Stepwise mutation of a minibinder against galactoside O-acetyltransferase

The target is galactoside O-acetyltransferase from Bacillota.

Target sequence, possibly one domain of the protein: MIRKIMLKYLLNKSIKKGLKLGSDCRILGVPNFGSEPYLIKIGDRCTITSGVKFVNHDGGTWVFRREPQYNHIKKYGRIEIGSNCFIGINSIIMPNVKIGNNCVVGAGSIVTKDIPDNCVAVGSPAKVIMSLEEYIQKSEKNRTIFPEVLETSKREYLTNLFWGE

Starting minibinder sequence: SRAMNDDEEKAIAAAFLDYMKERGKNYTPEDLKTDEGMDALMAFLFKFGLFSPDMLGQDTEVDVKSPLQ

All structures and binding effects described here are computed predictions, and none has been measured.

Step 1 introduces T60Q and E61Q into the starting binder, the initial template, and predicted affinity is lower. Originally, binder T60 rests against target R3, K4 and L7 and shares a backbone hydrogen bond with G29, while binder E61 forms a salt bridge with target R26. Glutamine cannot supply that charge, which may matter, but the variant cannot be placed reliably and its contacts are unknown.

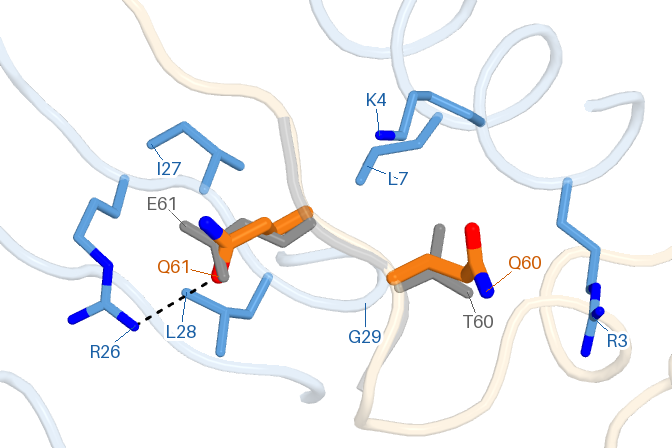
T60Q and E61Q near target R3, K4, L7, R26 and G29, with old side chains gray, new ones orange and target residues blue. Only one of the repeated predictions is pictured each time, with dashes for its possible hydrogen bonds; a bond that most other predictions lack is treated as absent in the text.

In step 2, L32Q leaves predicted affinity about the same. This leucine in the binder's second helix touches target M1. Glutamine keeps that contact and reaches target I5, while binder E9 stops packing against M1. The changes may offset one another, and the template is retained.

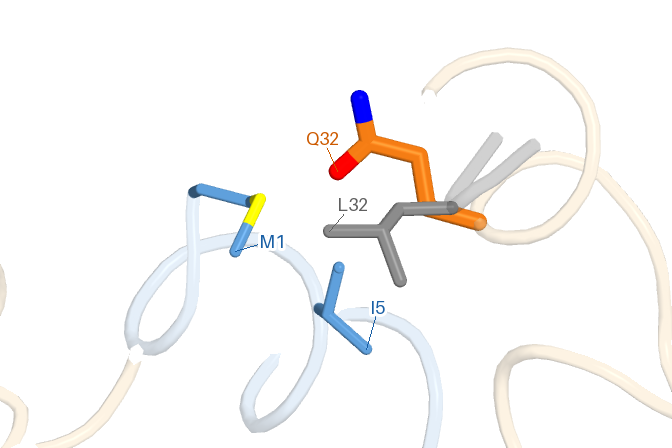
L32Q beside target M1 and I5.

Step 3 combines P29I and L45E, which are expected to reduce affinity sharply. Binder P29, in the second helix, only grazes target M1, whereas binder L45, in the third, lies against target M6. A carboxylate beside methionine is plausibly unfavorable, but the variant's pose is uncertain and this step cannot separate the mutations.

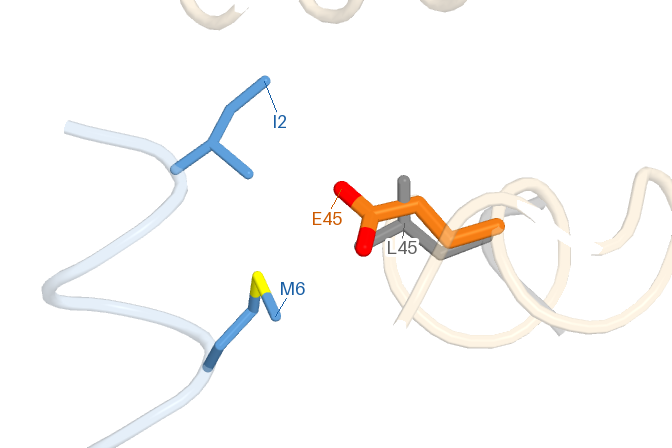
L45E near target I2 and M6, with the variant superimposed on the template's pose.

With L45N and L68I in step 4, the modelled interface deteriorates. Near the binder's C terminus, I68 preserves the contact with target I15 and adds a backbone hydrogen bond to L21. The shorter, polar N45 loses target M6, however, and several other helical contacts rearrange. Lost nonpolar packing may outweigh the gains.

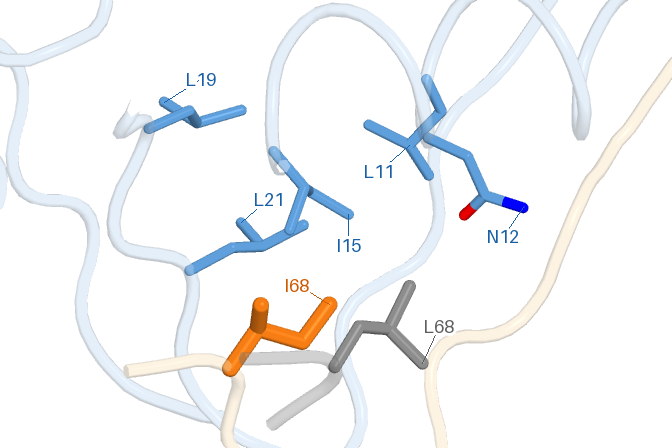
L68I among target L11, N12, I15, L19 and L21.

Step 5 introduces Q58D and D63V, a pair expected to enhance affinity. Binder loop residue 58 still lies against target S50 and I89, and aspartate adds a hydrogen bond to S50. Binder strand residue 63 only brushes target C25 and R26, before and after. The new bond is a plausible cause, although neither mutation is tested alone. Both enter the template.

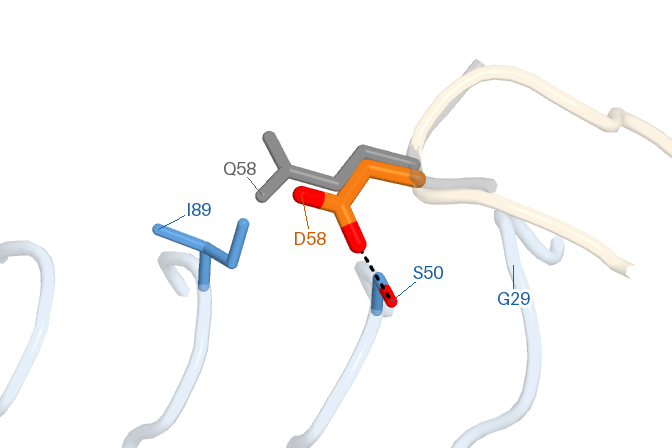
Q58D with target G29, S50 and I89.

For F51V and P67Y, in step 6, predicted affinity is much lower. Binder loop residue F51 covers target M6 and L10, whereas the smaller valine scarcely reaches M6. In the binder's tail, P67 sits against target S23, while tyrosine only skims target K8. Both positions lose packing, so either could account for the decline.

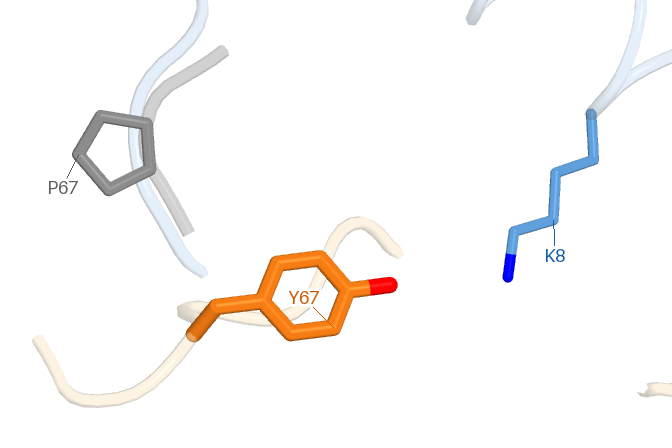
P67Y near target K8, with the previous binder superimposed on the new pose.

Step 7 pairs S52Y with V62Y, and the modelled interface deteriorates. Binder loop residue 52 loses its marginal contact with target M6. On the binder strand, Y62 retains valine's contacts with target L7, K8 and the I27 backbone and also reaches L11, while binder L32 leaves target M1. These mixed changes do not clearly explain the result.

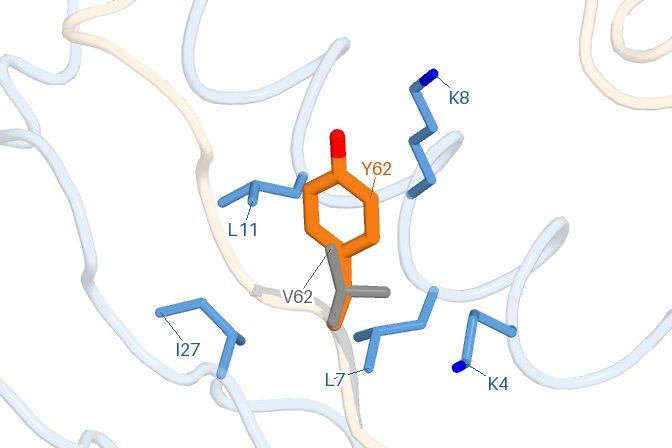
V62Y among target K4, L7, K8, L11 and I27.

Step 8 makes the single mutation L56I, and predicted affinity is higher. Leucine in this binder loop contacts target R3, M6, L7 and V30. Isoleucine keeps the nonpolar partners and exchanges R3 for G29. As the two side chains are isomers, the benefit probably comes from shape, with branching nearer the backbone suiting the space between the target's helix and its G29–V30 loop. I56 is carried forward.

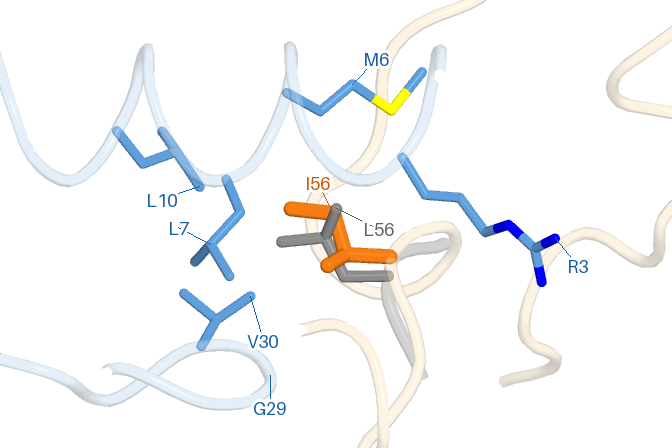
L56I surrounded by target R3, M6, L7, L10, G29 and V30.

M55F, in step 9, has little effect on predicted affinity. Either side chain at this binder loop position makes only glancing contact with target R3 and M6, so the ring appears to find no additional surface. Binder L68 loses its contact with target I15, and the template keeps M55.

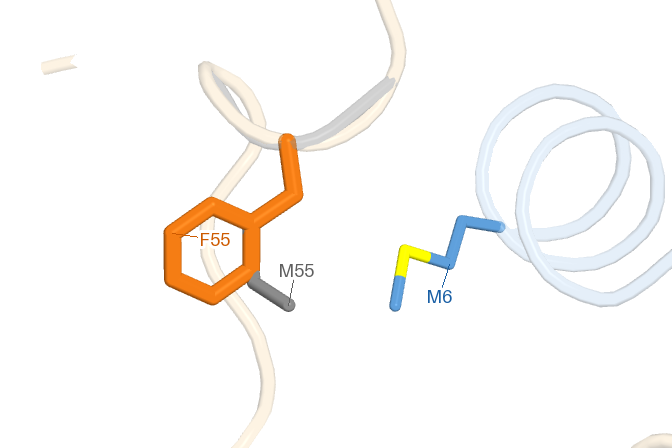
M55F next to target M6.

In step 10, M4L and M38Q are made together, and the modelled interface improves. Near the binder's N terminus, L4 maintains the packing and backbone hydrogen bond with target R3 but no longer touches M6. In the third helix, binder Q38 stays against target I5 and hydrogen-bonds to K8, which methionine merely touched. Binder D35 also gains a salt bridge to K8, and binder K33 and M42 pick up target M1 and I5, respectively, although binder E9 and A13 lose some packing. Polar partners for the lysine may explain the gain, but the mutations are not separated. Both join the template.

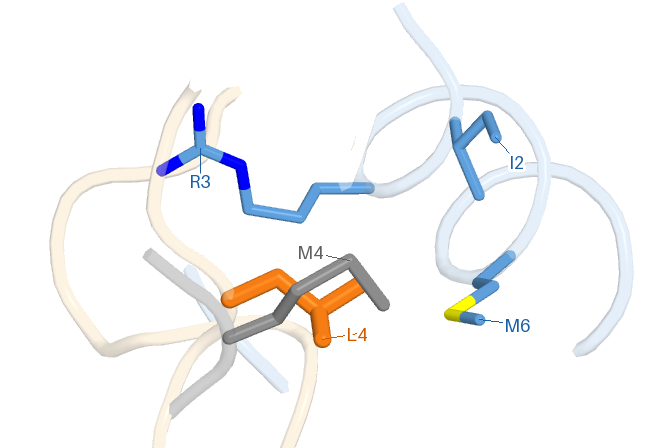
M4L alongside target I2, R3 and M6.

Step 11 combines the reversion L4M with L50V and is expected to reduce affinity. Binder M4 engages target R3 much as leucine does, and shortening binder loop residue 50 removes only a faint contact with target M6. Some packing is even gained elsewhere, so the contacts leave this outcome unexplained.

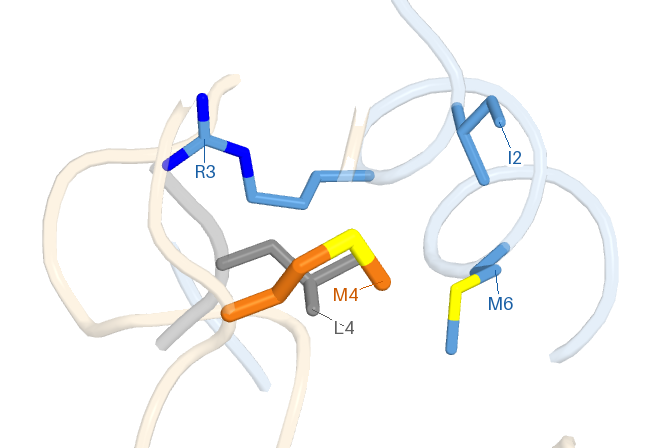
L4M alongside target I2, R3 and M6.

After D6Q in step 12, predicted affinity is essentially unchanged. The binder's first helix loses a salt bridge to target R3, and glutamine finds no lasting partner. Binder T60 gains a hydrogen bond to that arginine and binder E9 still pairs with it, which may compensate. The template retains D6.

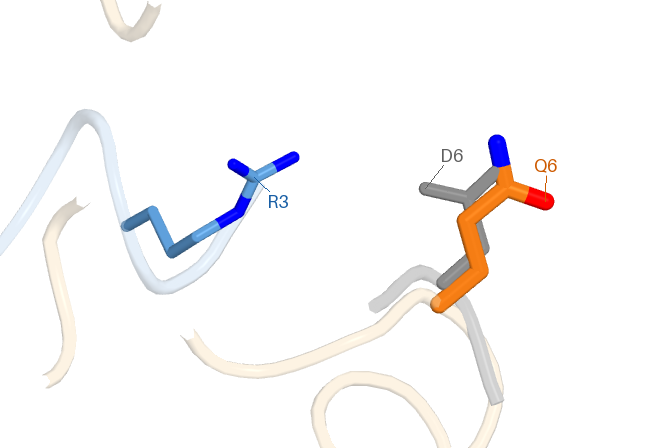
D6Q near target R3.

Step 13 introduces N5W and E61Y, and the modelled interface deteriorates markedly. Binder N5 hardly reaches target R3; tryptophan gains packing and a backbone hydrogen bond there, but binder L4 loses the same interactions. On the strand, binder Y61 still touches target L28 but gives up R26 and its salt bridge, and binder V62 loses target K8. As in step 1, removing the charge at 61 is a plausible cause, again confounded by a second mutation.

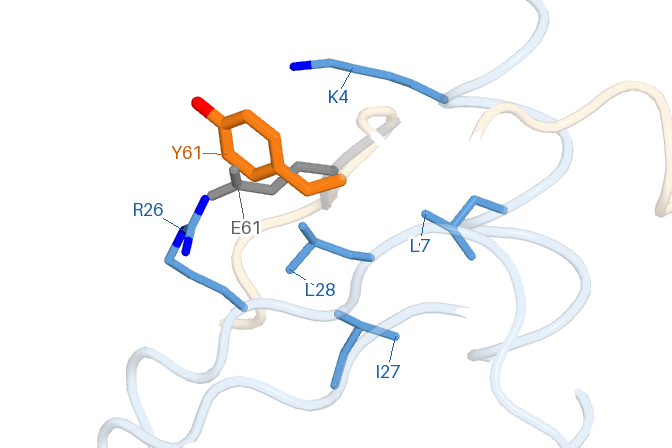
E61Y with target K4, L7, R26, I27 and L28.

I56F and T60V, in step 14, are expected to reduce affinity greatly. Binder F56 keeps isoleucine's partners and adds target L10 and a backbone hydrogen bond to R3, while binder V60 reproduces threonine's contacts. Target R3 gains a salt bridge with binder D59 but loses its bonds to binder L4 and D6. The bulkier ring may distort the arrangement around this arginine, though the loss of threonine's hydroxyl could also contribute.

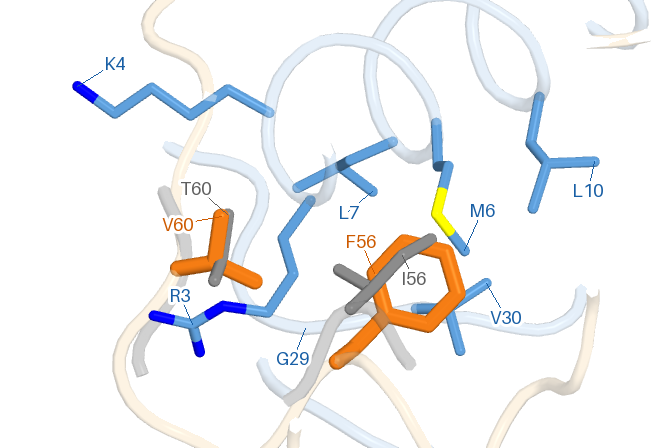
I56F and T60V among target R3, K4, M6, L7, L10, G29 and V30.

Step 15 tests L45E alone, and predicted affinity is lower. Binder L45 fits against target M6, whereas glutamate makes only marginal contact with target I2 and M6. This isolates a cost at position 45 and, in agreement with steps 3 and 4, suggests that this nonpolar face of the target helix is poorly matched by charged or polar side chains, which favor contact with water.

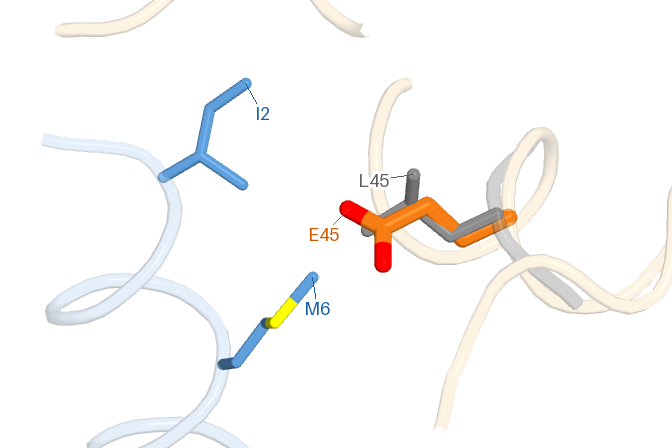
L45E beside target I2 and M6.

With I56T and V62F in step 16, predicted affinity is far lower. Binder T56 holds target M6 and L7 but loses G29 and V30. Binder F62 adds target L11 to valine's contacts, while binder E61 and P53 stop packing against target R26 and L10, respectively. An underfilled site at 56, crowding at 62, or both may be responsible.

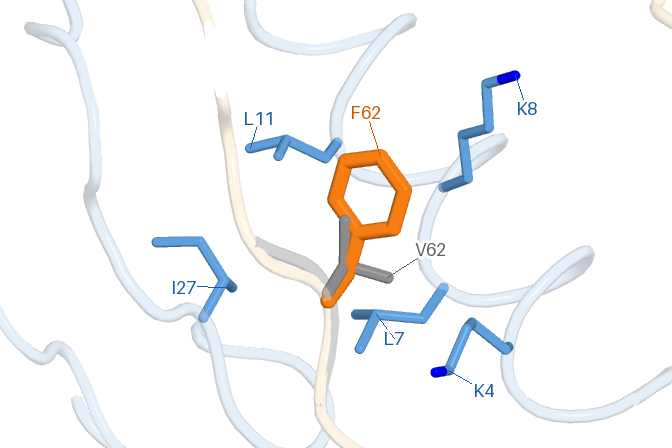
V62F among target K4, L7, K8, L11 and I27.

Step 17 makes N5D, and the modelled interface is comparable to the template's. Both side chains in this binder loop sit at the fringe of target R3, and no salt bridge appears. A nearby opposite charge seems to offer little without direct pairing, and the mutation is not kept.

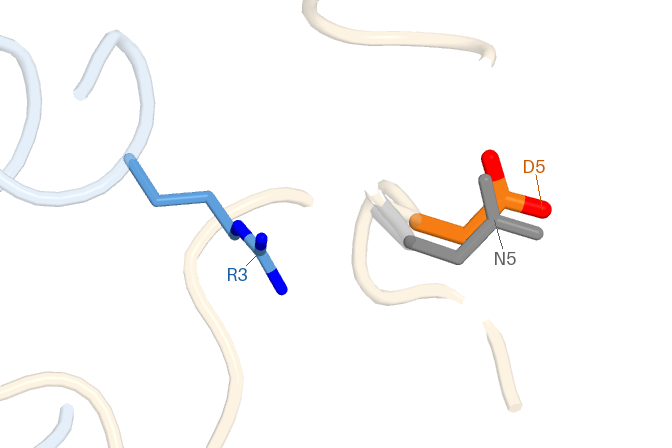
N5D near target R3.

In step 18, D35S is expected to leave affinity much as it is. The binder's third helix loses both the D35 salt bridge and the Q38 hydrogen bond to target K8, and serine makes no stable contact. These bonds therefore appear dispensable, which cautions against crediting them with the gain in step 10. D35 remains in the template.

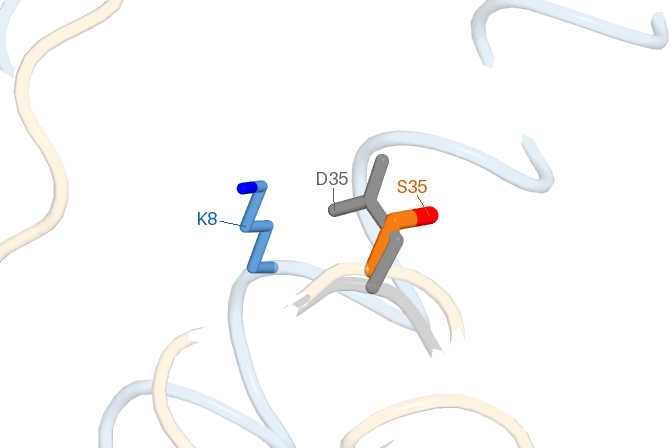
D35S next to target K8.

Step 19 pairs F51Y with P53L, and the modelled interface deteriorates substantially. In this binder loop, Y51 still meets target M6 and L10, and binder L53 touches L10 as proline does, so the contacts offer no explanation. Burial of a hydroxyl group or loss of proline's rigidity are possibilities.

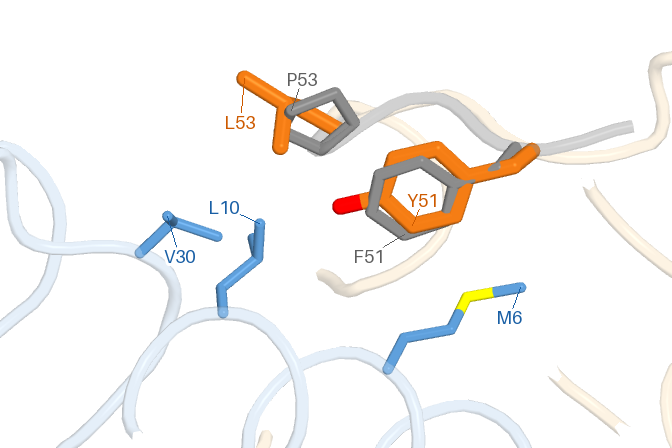
F51Y and P53L with target M6, L10 and V30.

The best design overall is the template formed in step 10, carrying M4L, M38Q, L56I, Q58D and D63V. Its predicted affinity is far higher than that of the starting binder, and its interface is modelled with confidence.

Final minibinder sequence: SRALNDDEEKAIAAAFLDYMKERGKNYTPEDLKTDEGQDALMAFLFKFGLFSPDMIGDDTEVVVKSPLQ

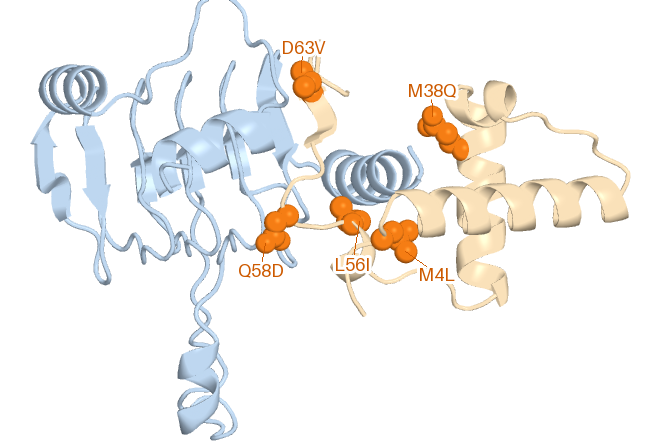
The final complex, with the target pale blue, the binder pale orange and side chains that differ from the start as orange spheres.

The predictions favor a binder that surrounds the target's N-terminal helix with nonpolar side chains. Binder I12, L41, M42, L45, F46, F51 and P53 cover target I2, I5, M6, Y9 and L10, and binder I56 bridges target M6 and L7 to G29 and V30. Single mutations support leucine over glutamate at 45 and isoleucine over leucine at 56. Paired mutations suggest, less firmly, keeping F51, P53 and a compact valine at 62. Binder T60, V62 and V64 extend the interface through backbone hydrogen bonds along target D24 to G29.

Around this core, the favored design offers complementary polar groups: binder E9 for the target's N-terminal backbone and R3, binder E61 for target R26, and binder D58 for target S50. In the binder, D58 with V63 and L4 with Q38 are supported only as pairs, and the salt bridges of D6 and D35 can each be lost at little predicted cost. The predictions disfavor polar residues at binder position 45 and variants that neutralize 61, shrink 51, place threonine or phenylalanine at 56, or put an aromatic ring at 62, although most of these changes come with a second mutation. Larger side chains often reach more of this target without raising predicted affinity, so a close fit appears to matter more than added bulk.